# Substitutions at the interface of a CopZ minibinder

The target was the copper chaperone CopZ from Staphylococcus aureus.

Target sequence: MSQEILNVEGMSCGHCKSAVESALNNIDGVTSADVNLENGQVSVQYDDSKVAVSQMKDAIEDQGYDVV

Starting minibinder: SPSEALAAAIYPSVRFVRRNRRYLRPALEALARLAPRVGAADDRINILMLLVDLVRGNPELIRELRRAIDRYARRFPGEADEIRDVREELERAQ

The predicted pose of the binder on its target:
Amino acid sequence: MSQEILNVEGMSCGHCKSAVESALNNIDGVTSADVNLENGQVSVQYDDSKVAVSQMKDAIEDQGYDVV
Amino acid sequence: SPSEALAAAIYPSVRFVRRNRRYLRPALEALARLAPRVGAADDRINILMLLVDLVRGNPELIRELRRAIDRYARRFPGEADEIRDVREELERAQ
């Protein structure tokens, strides 16, 4: 199991947290996602044989946020 | 579908405006008019929340978005709980 920490702009609320966590958890190979709204960080636990970090970034950006 | 295509166009537009804030005012007007036309309720609410973030700290645009949210709420009376959350976030954006 691998962990990635992504820095994300545009997340300001609990609804935003839920949307991002759901989008990431829908990816096959992601086991957990946790959004910290105070610092804009998203911690993702994942199986690196199933999912690439680029797929995580794409999922977040498809919801209207920016991965920096 | 046309409503899915609309949501797919709106999200990149929000990202573009975040990076290019000189377009914020005209984009806010357009995006707020488009949000109620999106078919999926989750997408409509997500878009409103993204607009709240875009206007954060701008009192004039907060007032504009509040008016748009009021119009939205009249069109979708079954979303009262979700709209309450959007309004609370907008007031935090002051």

All structures and binding outcomes described here were predicted by computation, and none was measured in an experiment.

## Around the target's C13 and H15

The first mutant was V14I/M49H/E89A. On the binder, V14 in helix 1 grazed the target's G64, M49 in helix 3 lay against the target's C13 and H15, and E89 in helix 5 also rested on C13.

It came out ahead in the prediction and became the best design so far. I14 and H49 kept their predecessors' partners, while A89 only brushed C13. The binder's D53 gained a hydrogen bond to the target's S12, and its I45 lost contact with H15. Histidine may suit this fairly polar patch, but no substitution could be credited individually.

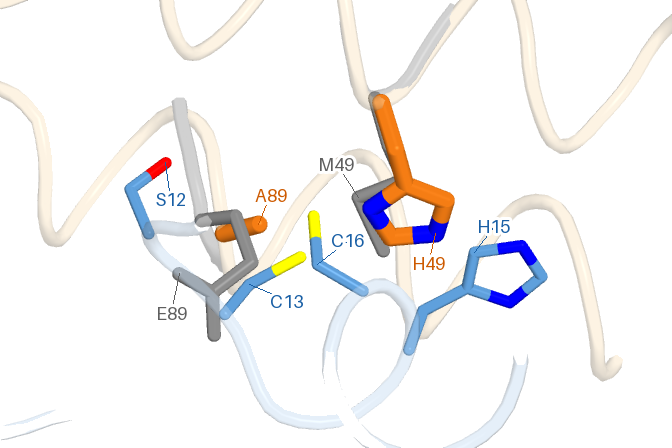
M49H and E89A beside the target's S12, C13, H15 and C16, with old side chains in gray, new ones in orange and target residues in blue. These views use one predicted model apiece and draw its polar contacts as dashes; the discussion ignores those that don't recur across predictions.

## Along the target's E61 to D66

Y11L/R15K/D53K changed three contacting residues. The binder's Y11 lay across the target's D62, Q63 and G64. R15 formed salt bridges with the target's E61 and D66 and a hydrogen bond to its Y65 backbone, while D53 met its G10 and S12.

The mutant ranked far lower than the best design so far and could not be placed reliably on CopZ. Lysine keeps arginine's charge but lacks its broad hydrogen-bonding group, which may have mattered, as may the lost ring at 11 or the reversed charge at 53.

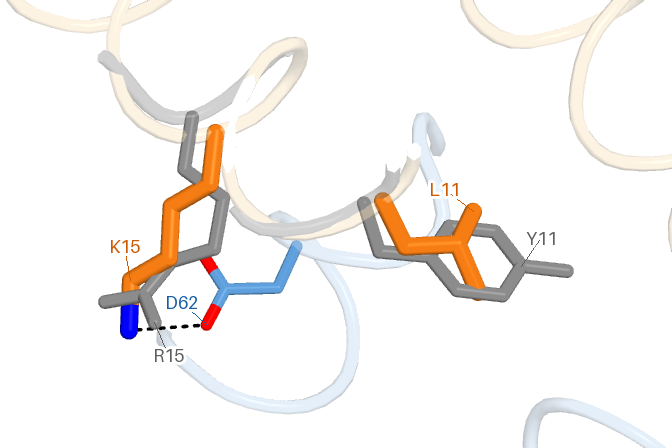
R15K and Y11L near the target's D62, with the old binder laid onto the new pose.

L50I altered a helix 3 leucine that nestled against the target's G64 and Y65. It was predicted to be severely damaging, and no dependable binding arrangement emerged. The two side chains are equal in size and similarly hydrophobic, so shape was the likely issue: isoleucine branches closer to the backbone and may fit poorly here.

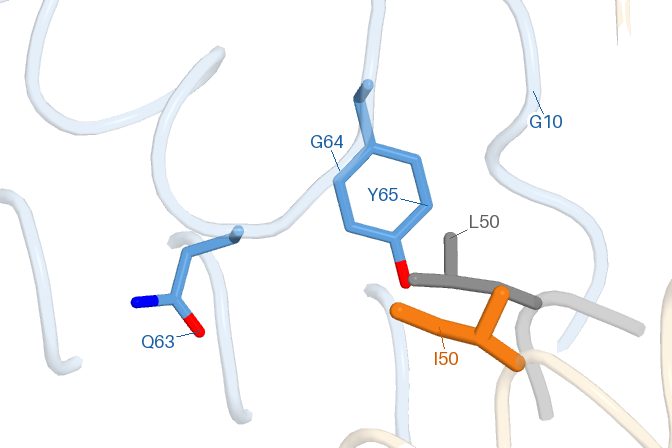
L50I with the target's G10, Q63, G64 and Y65.

H49L/L50Q/D53H ran along the binder's helix 3, where H49 touched the target's C13 and H15, L50 its G64 and Y65, and D53 its G10 and S12. This mutant came out far behind, with its position on the target unresolved. A polar amide replacing the hydrophobic L50 was a plausible cause, although the other substitutions could have contributed.

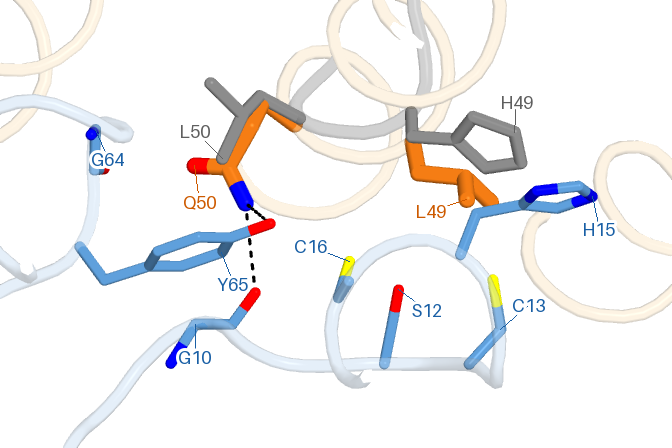
L50Q and H49L among target residues including C13, H15, G64 and Y65.

Next came R18N/L50Y/R56Y. The binder's R18 made a salt bridge to the target's D66 and a hydrogen bond to its G64 backbone. L50 sat against G64 and Y65, and the loop residue R56 hydrogen-bonded to the target's S12.

The result was far inferior by the score and gave no trustworthy complex. Tyrosine may have been too bulky at 50, and losing both arginines also took positive charge away from the face that met an acidic target.

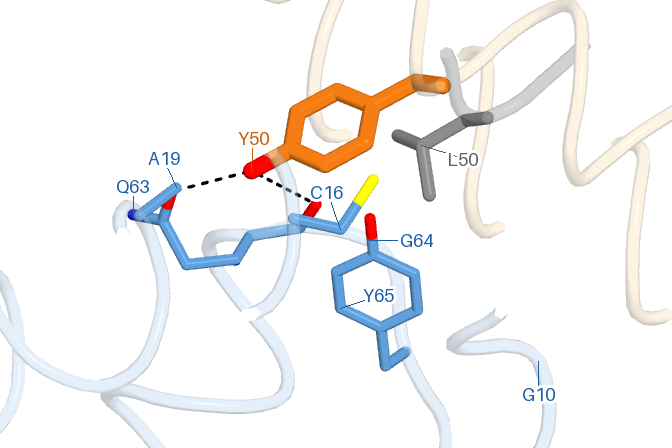
L50Y with the target's G10, C16, A19, Q63, G64 and Y65.

## Near the target's H15 and Q63

In F16L/R44I/N46H, only the binder's N46 had a steady partner beforehand, through a hydrogen bond from helix 3 to the target's H15. F16 in helix 1 and R44 in helix 3 had none.

The mutant ranked lower. H46 kept the hydrogen bond, added one to the target's Q63 backbone and leaned on H15 and Y65. Elsewhere, however, the binder's R18 lost contact with G10, R19 its salt bridge to D66, and D53 its hydrogen bond to S12. Those losses may have outweighed the local gain.

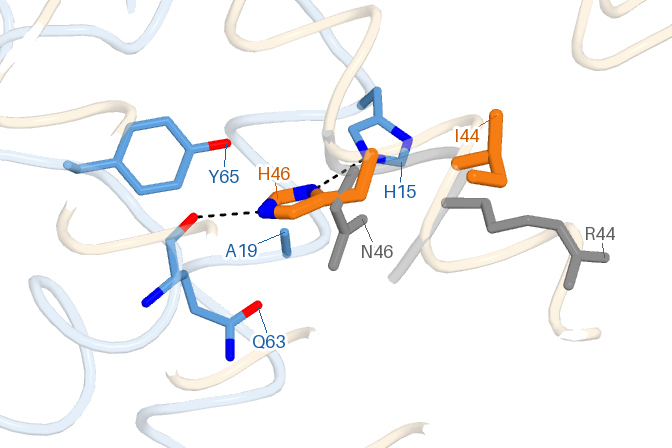
N46H and R44I with the target's H15, A19, Q63 and Y65.

Y11Q replaced the helix 1 tyrosine that covered the target's D62, Q63 and G64. It fell far behind in the prediction, leaving no reliable placement to inspect. Glutamine can form hydrogen bonds but offers no broad, flat ring, which suggested that the aromatic surface was what this stretch of CopZ needed.

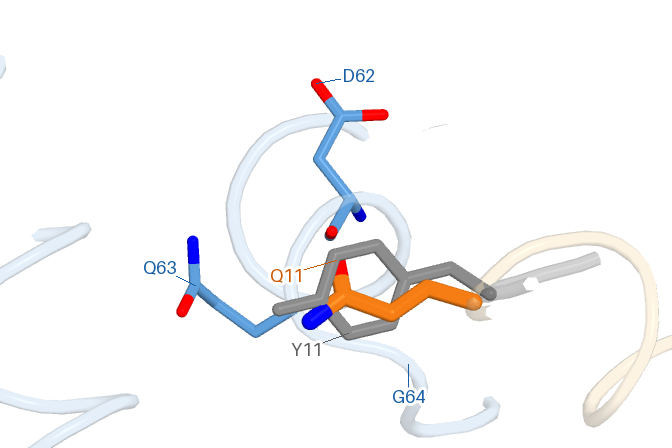
Y11Q beside the target's D62, Q63 and G64.

N46H was then made alone, again replacing the asparagine that hydrogen-bonded to the target's H15. It was predicted to be advantageous and was carried forward.

H46 retained that bond, reached the target's Q63 backbone with another, and settled against H15, Q63 and Y65, although the binder's Y11 lost contact with D62. The imidazole ring apparently added contact surface without giving up polar interactions. This also implicated F16L, R44I or both in the earlier setback, though neither position steadily touched CopZ.

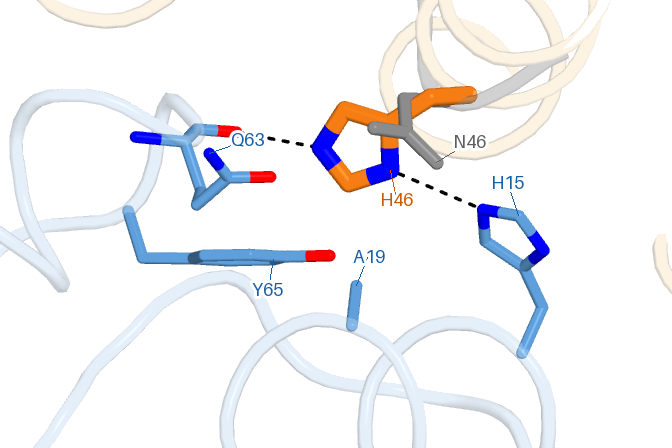
N46H among the target's H15, A19, Q63 and Y65.

## Binder helices 1 and 5

P12R/S13A/D81G involved two residues in helix 1 and one in helix 5, none in sustained contact with the target. The mutant ranked higher and became the best design so far.

The new residues made no lasting contacts either, so the interface did not explain the gain. Removing a proline may have steadied helix 1, or a more positive net charge may have suited acidic CopZ, but these effects were not separated.

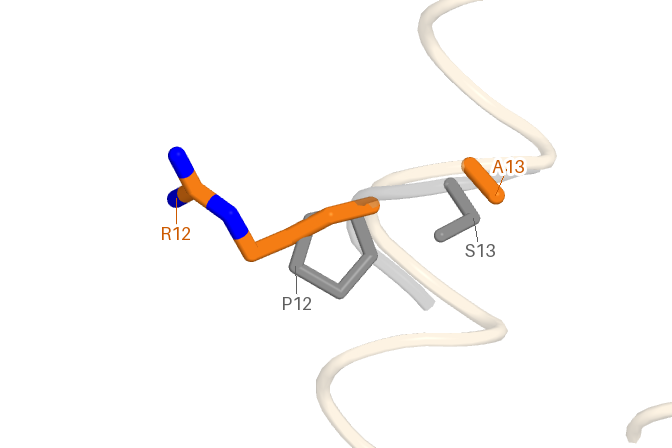
P12R and S13A on the binder, with no target residue near enough to be drawn.

R15Q/R18Y/A89W involved the same helices. The binder's R15 paired with the target's E61 and D66, R18 paired with D66 and lay against E9 and G10, and A89 skimmed C13.

The combination was predicted to be highly damaging, and its binding geometry was uncertain. Neither glutamine nor tyrosine can replace an arginine's salt bridges, making lost charge pairing a likely cause, though the large tryptophan could also have interfered.

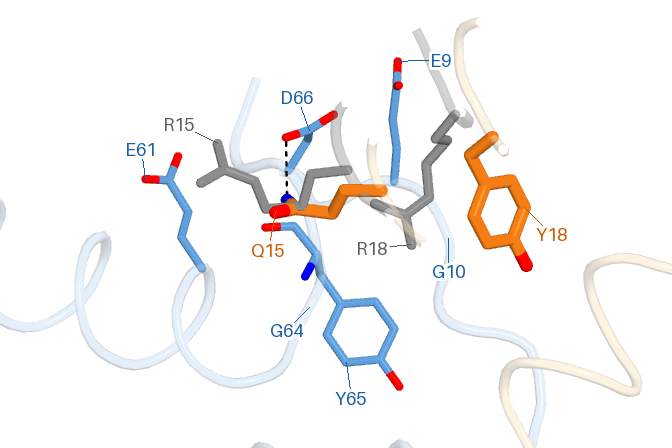
R15Q and R18Y with the target's E9, G10, E61, G64, Y65 and D66.

## Along binder helix 3

H46F exchanged one ring for another where the binder's histidine hydrogen-bonded to the target's H15 and Q63 backbone and touched Y65. It ranked far lower, with no convincing bound structure. Phenylalanine lacks histidine's ring nitrogens, so the site probably depended on well-placed hydrogen bonds, which the original asparagine could also form.

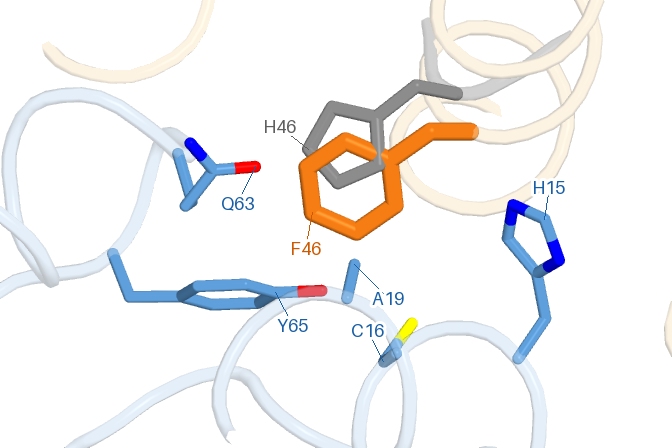
H46F with the target's H15, C16, A19, Q63 and Y65.

D43E lengthened an acidic binder side chain that had no regular partner on CopZ. It was predicted to be tolerated, ranking about the same, and was not adopted. E43 found no steady partner either, as might be expected of a small, charge-preserving change outside the contact surface.

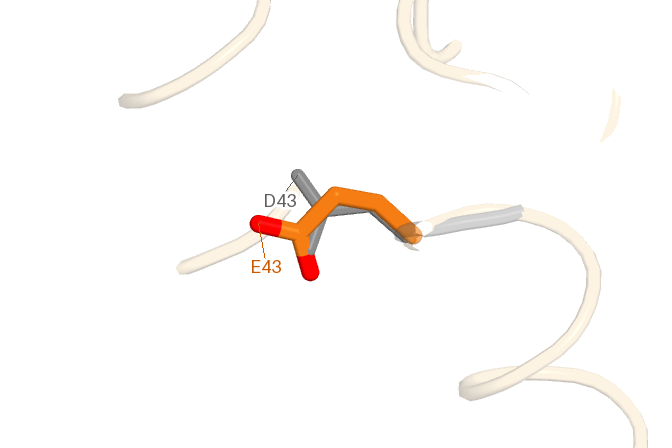
D43E on the binder, with no target residue within drawing distance.

H46N/H49G/D53S put smaller residues at three binder positions. H46 had engaged the target's H15, Q63 and Y65, H49 its C13 and H15, and D53 its G10 and S12. The mutant came out roughly level, and the best design so far stayed in place.

N46 hydrogen-bonded to the target's Y65 and Q63 backbone, the G49 backbone to S12, and S53 to the G10 backbone. The binder's D42 and I45 picked up H15, while R15 and R18 lost some close contacts. The rearranged network seemed to compensate for what was removed.

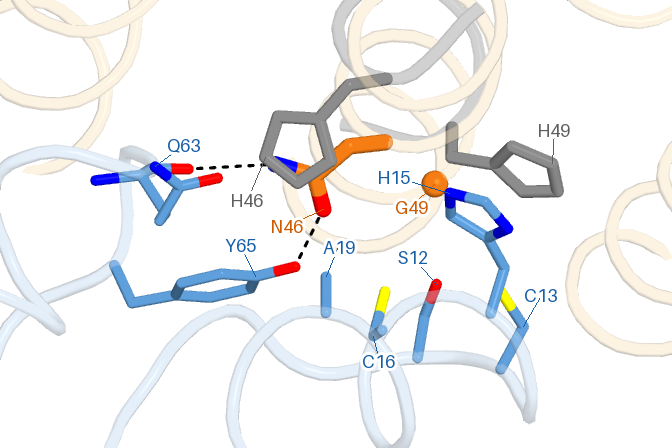
H46N and H49G with target residues including S12, C13, H15, Q63 and Y65.

E29R/H46N/L50Q combined a charge reversal in binder helix 2, where E29 had no steady target contact, with changes to H46, beside the target's H15, Q63 and Y65, and L50, beside its G64 and Y65.

It was far inferior by the score, and where it would sit remained unclear. Asparagine at 46 had been workable in other designs, so suspicion fell mainly on L50Q, although that substitution was not isolated.

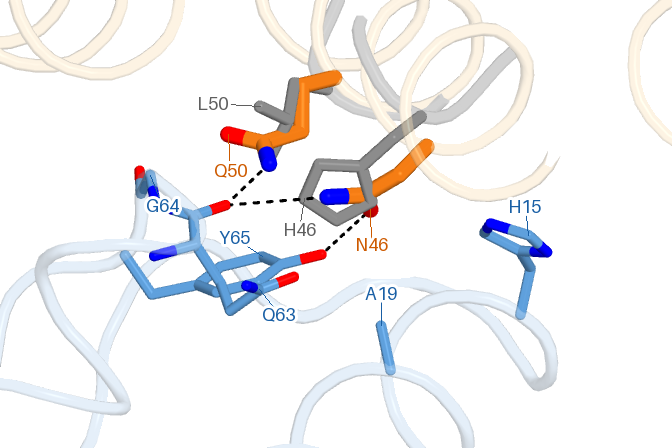
H46N and L50Q with the target's H15, A19, Q63, G64 and Y65.

H46N/L50N/D53S again changed the binder's H46 and L50, which shared the target's Y65, along with D53, which hydrogen-bonded to its S12. The mutant came out far behind.

Polar contacts were still present: N46 bonded to the target's H15 and Q63, N50 to the Q63 backbone, and S53 to S12 and the G10 backbone. But N50 touched Y65 without covering G64, the binder's R15 lost its bond to the Y65 backbone, and H49 left C13. Since H46N and D53S had been tolerated alongside H49G, the likeliest reading was that hydrogen bonds could not replace leucine's hydrophobic fit.

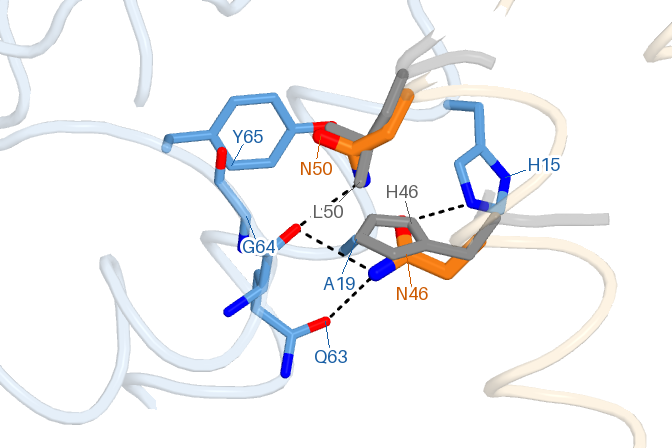
H46N and L50N beside the target's H15, A19, Q63, G64 and Y65.

H46R/H49F/A89L enlarged three binder side chains. H46 had hydrogen-bonded to the target's H15 and Q63 backbone, H49 had rested on C13 and H15, and A89 had lightly touched C13. This mutant ranked far lower.

R46 still contacted H15 and hydrogen-bonded to Q63, but lacked histidine's bonds to H15 and the backbone. F49 kept the same partners, and L89 grazed the target's S12. The binder's R18 traded E9 and G10 for closer contact with D66, and D53 lost its bond to S12. The added bulk may have displaced these polar contacts.

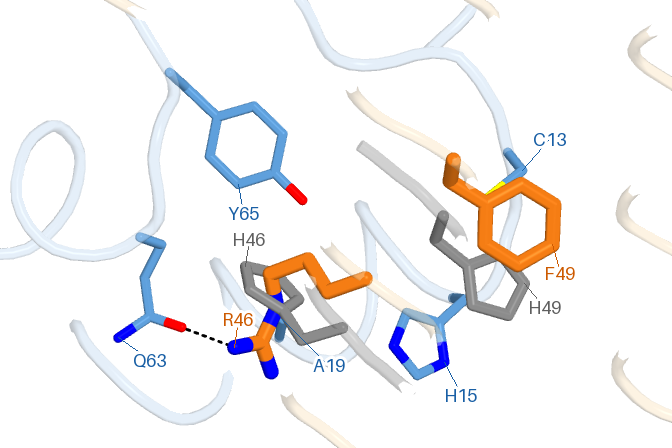
H46R and H49F with the target's C13, H15, A19, Q63 and Y65.

D53E added a methylene group to the binder aspartate that lay against the target's G10 and hydrogen-bonded to S12. It was predicted to be damaging. E53 touched only G10, and the binder's R18, H46 and H49 lost close contact with E9, H15 and C13, respectively. With charge unchanged, the extra length probably fitted this target loop poorly.

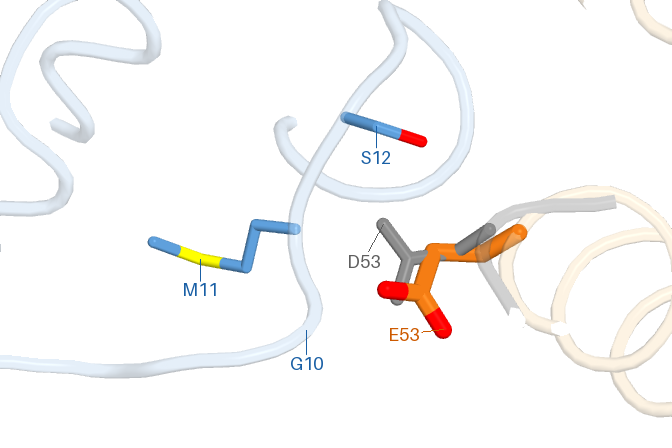
D53E next to the target's G10, M11 and S12.

D42E made the same extension at a binder aspartate with no persistent target contact. It ranked about level and was not kept. E42 also lacked a steady partner. The binder's R56 gained a hydrogen bond to the target's S12 backbone and A89 settled against C13, but these shifts apparently mattered little.

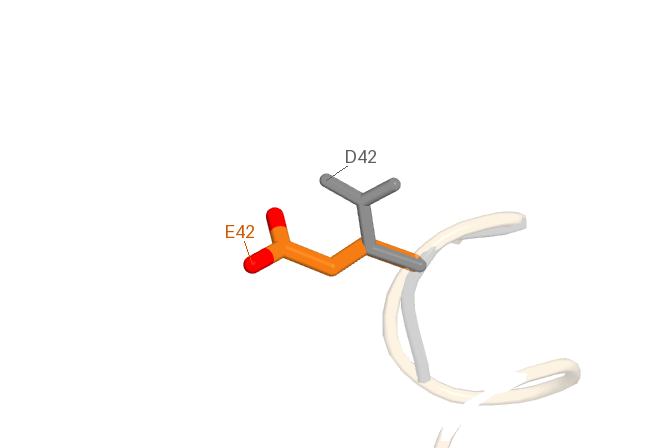
D42E on the binder, with no target residue close enough to show.

## What CopZ wants from a binder

The best design overall carried V14I/M49H/E89A, N46H and P12R/S13A/D81G. It ranked far higher than the starting minibinder, and its interface was predicted with confidence.

Final minibinder: SPSEALAAAIYRAIRFVRRNRRYLRPALEALARLAPRVGAADDRIHILHLLVDLVRGNPELIRELRRAIDRYARRFPGEAGEIRDVREALERAQ

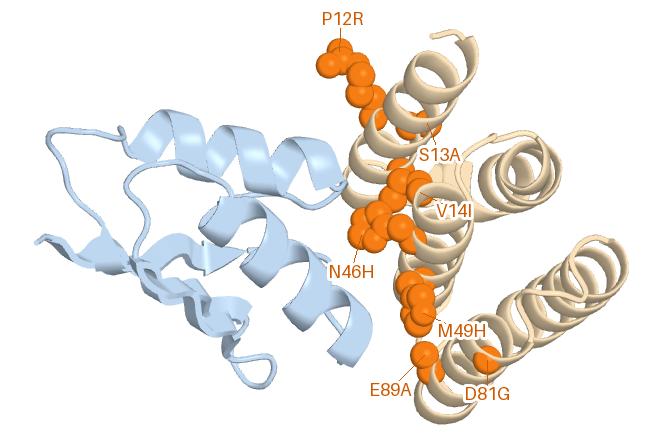
The whole final complex, with CopZ in pale blue, the binder in pale orange and side chains that differ from the start as orange spheres.

On binder helix 1, the predictions favored an aromatic Y11 over the target's Q63 and G64, together with arginines facing its acidic residues. R15 paired with E61 and D66, and R18 and R19 with D66. The case for R15 and R18 rested on contacts and combined substitutions, and R19 was never varied.

On helix 3, they favored leucine at 50 against the target's G64 and Y65. Every mutant that replaced it ranked far lower, even with isoleucine alone. Position 46 suited a compact hydrogen-bonding residue, preferably histidine, between the target's H15 and Q63. Position 53 suited a short polar side chain beside its G10 and S12, with the binder's R56 also reaching S12. Position 49 seemed more flexible: histidine was retained, but glycine was tolerated when its neighbors also shrank.

The predictions argued against phenylalanine at 46, glutamine at 11 and glutamate at 53, and against combinations that stripped out interface arginines or added bulk around the target's C13 and H15. They also moved with substitutions that made no steady target contact, so those positions should not be assumed neutral.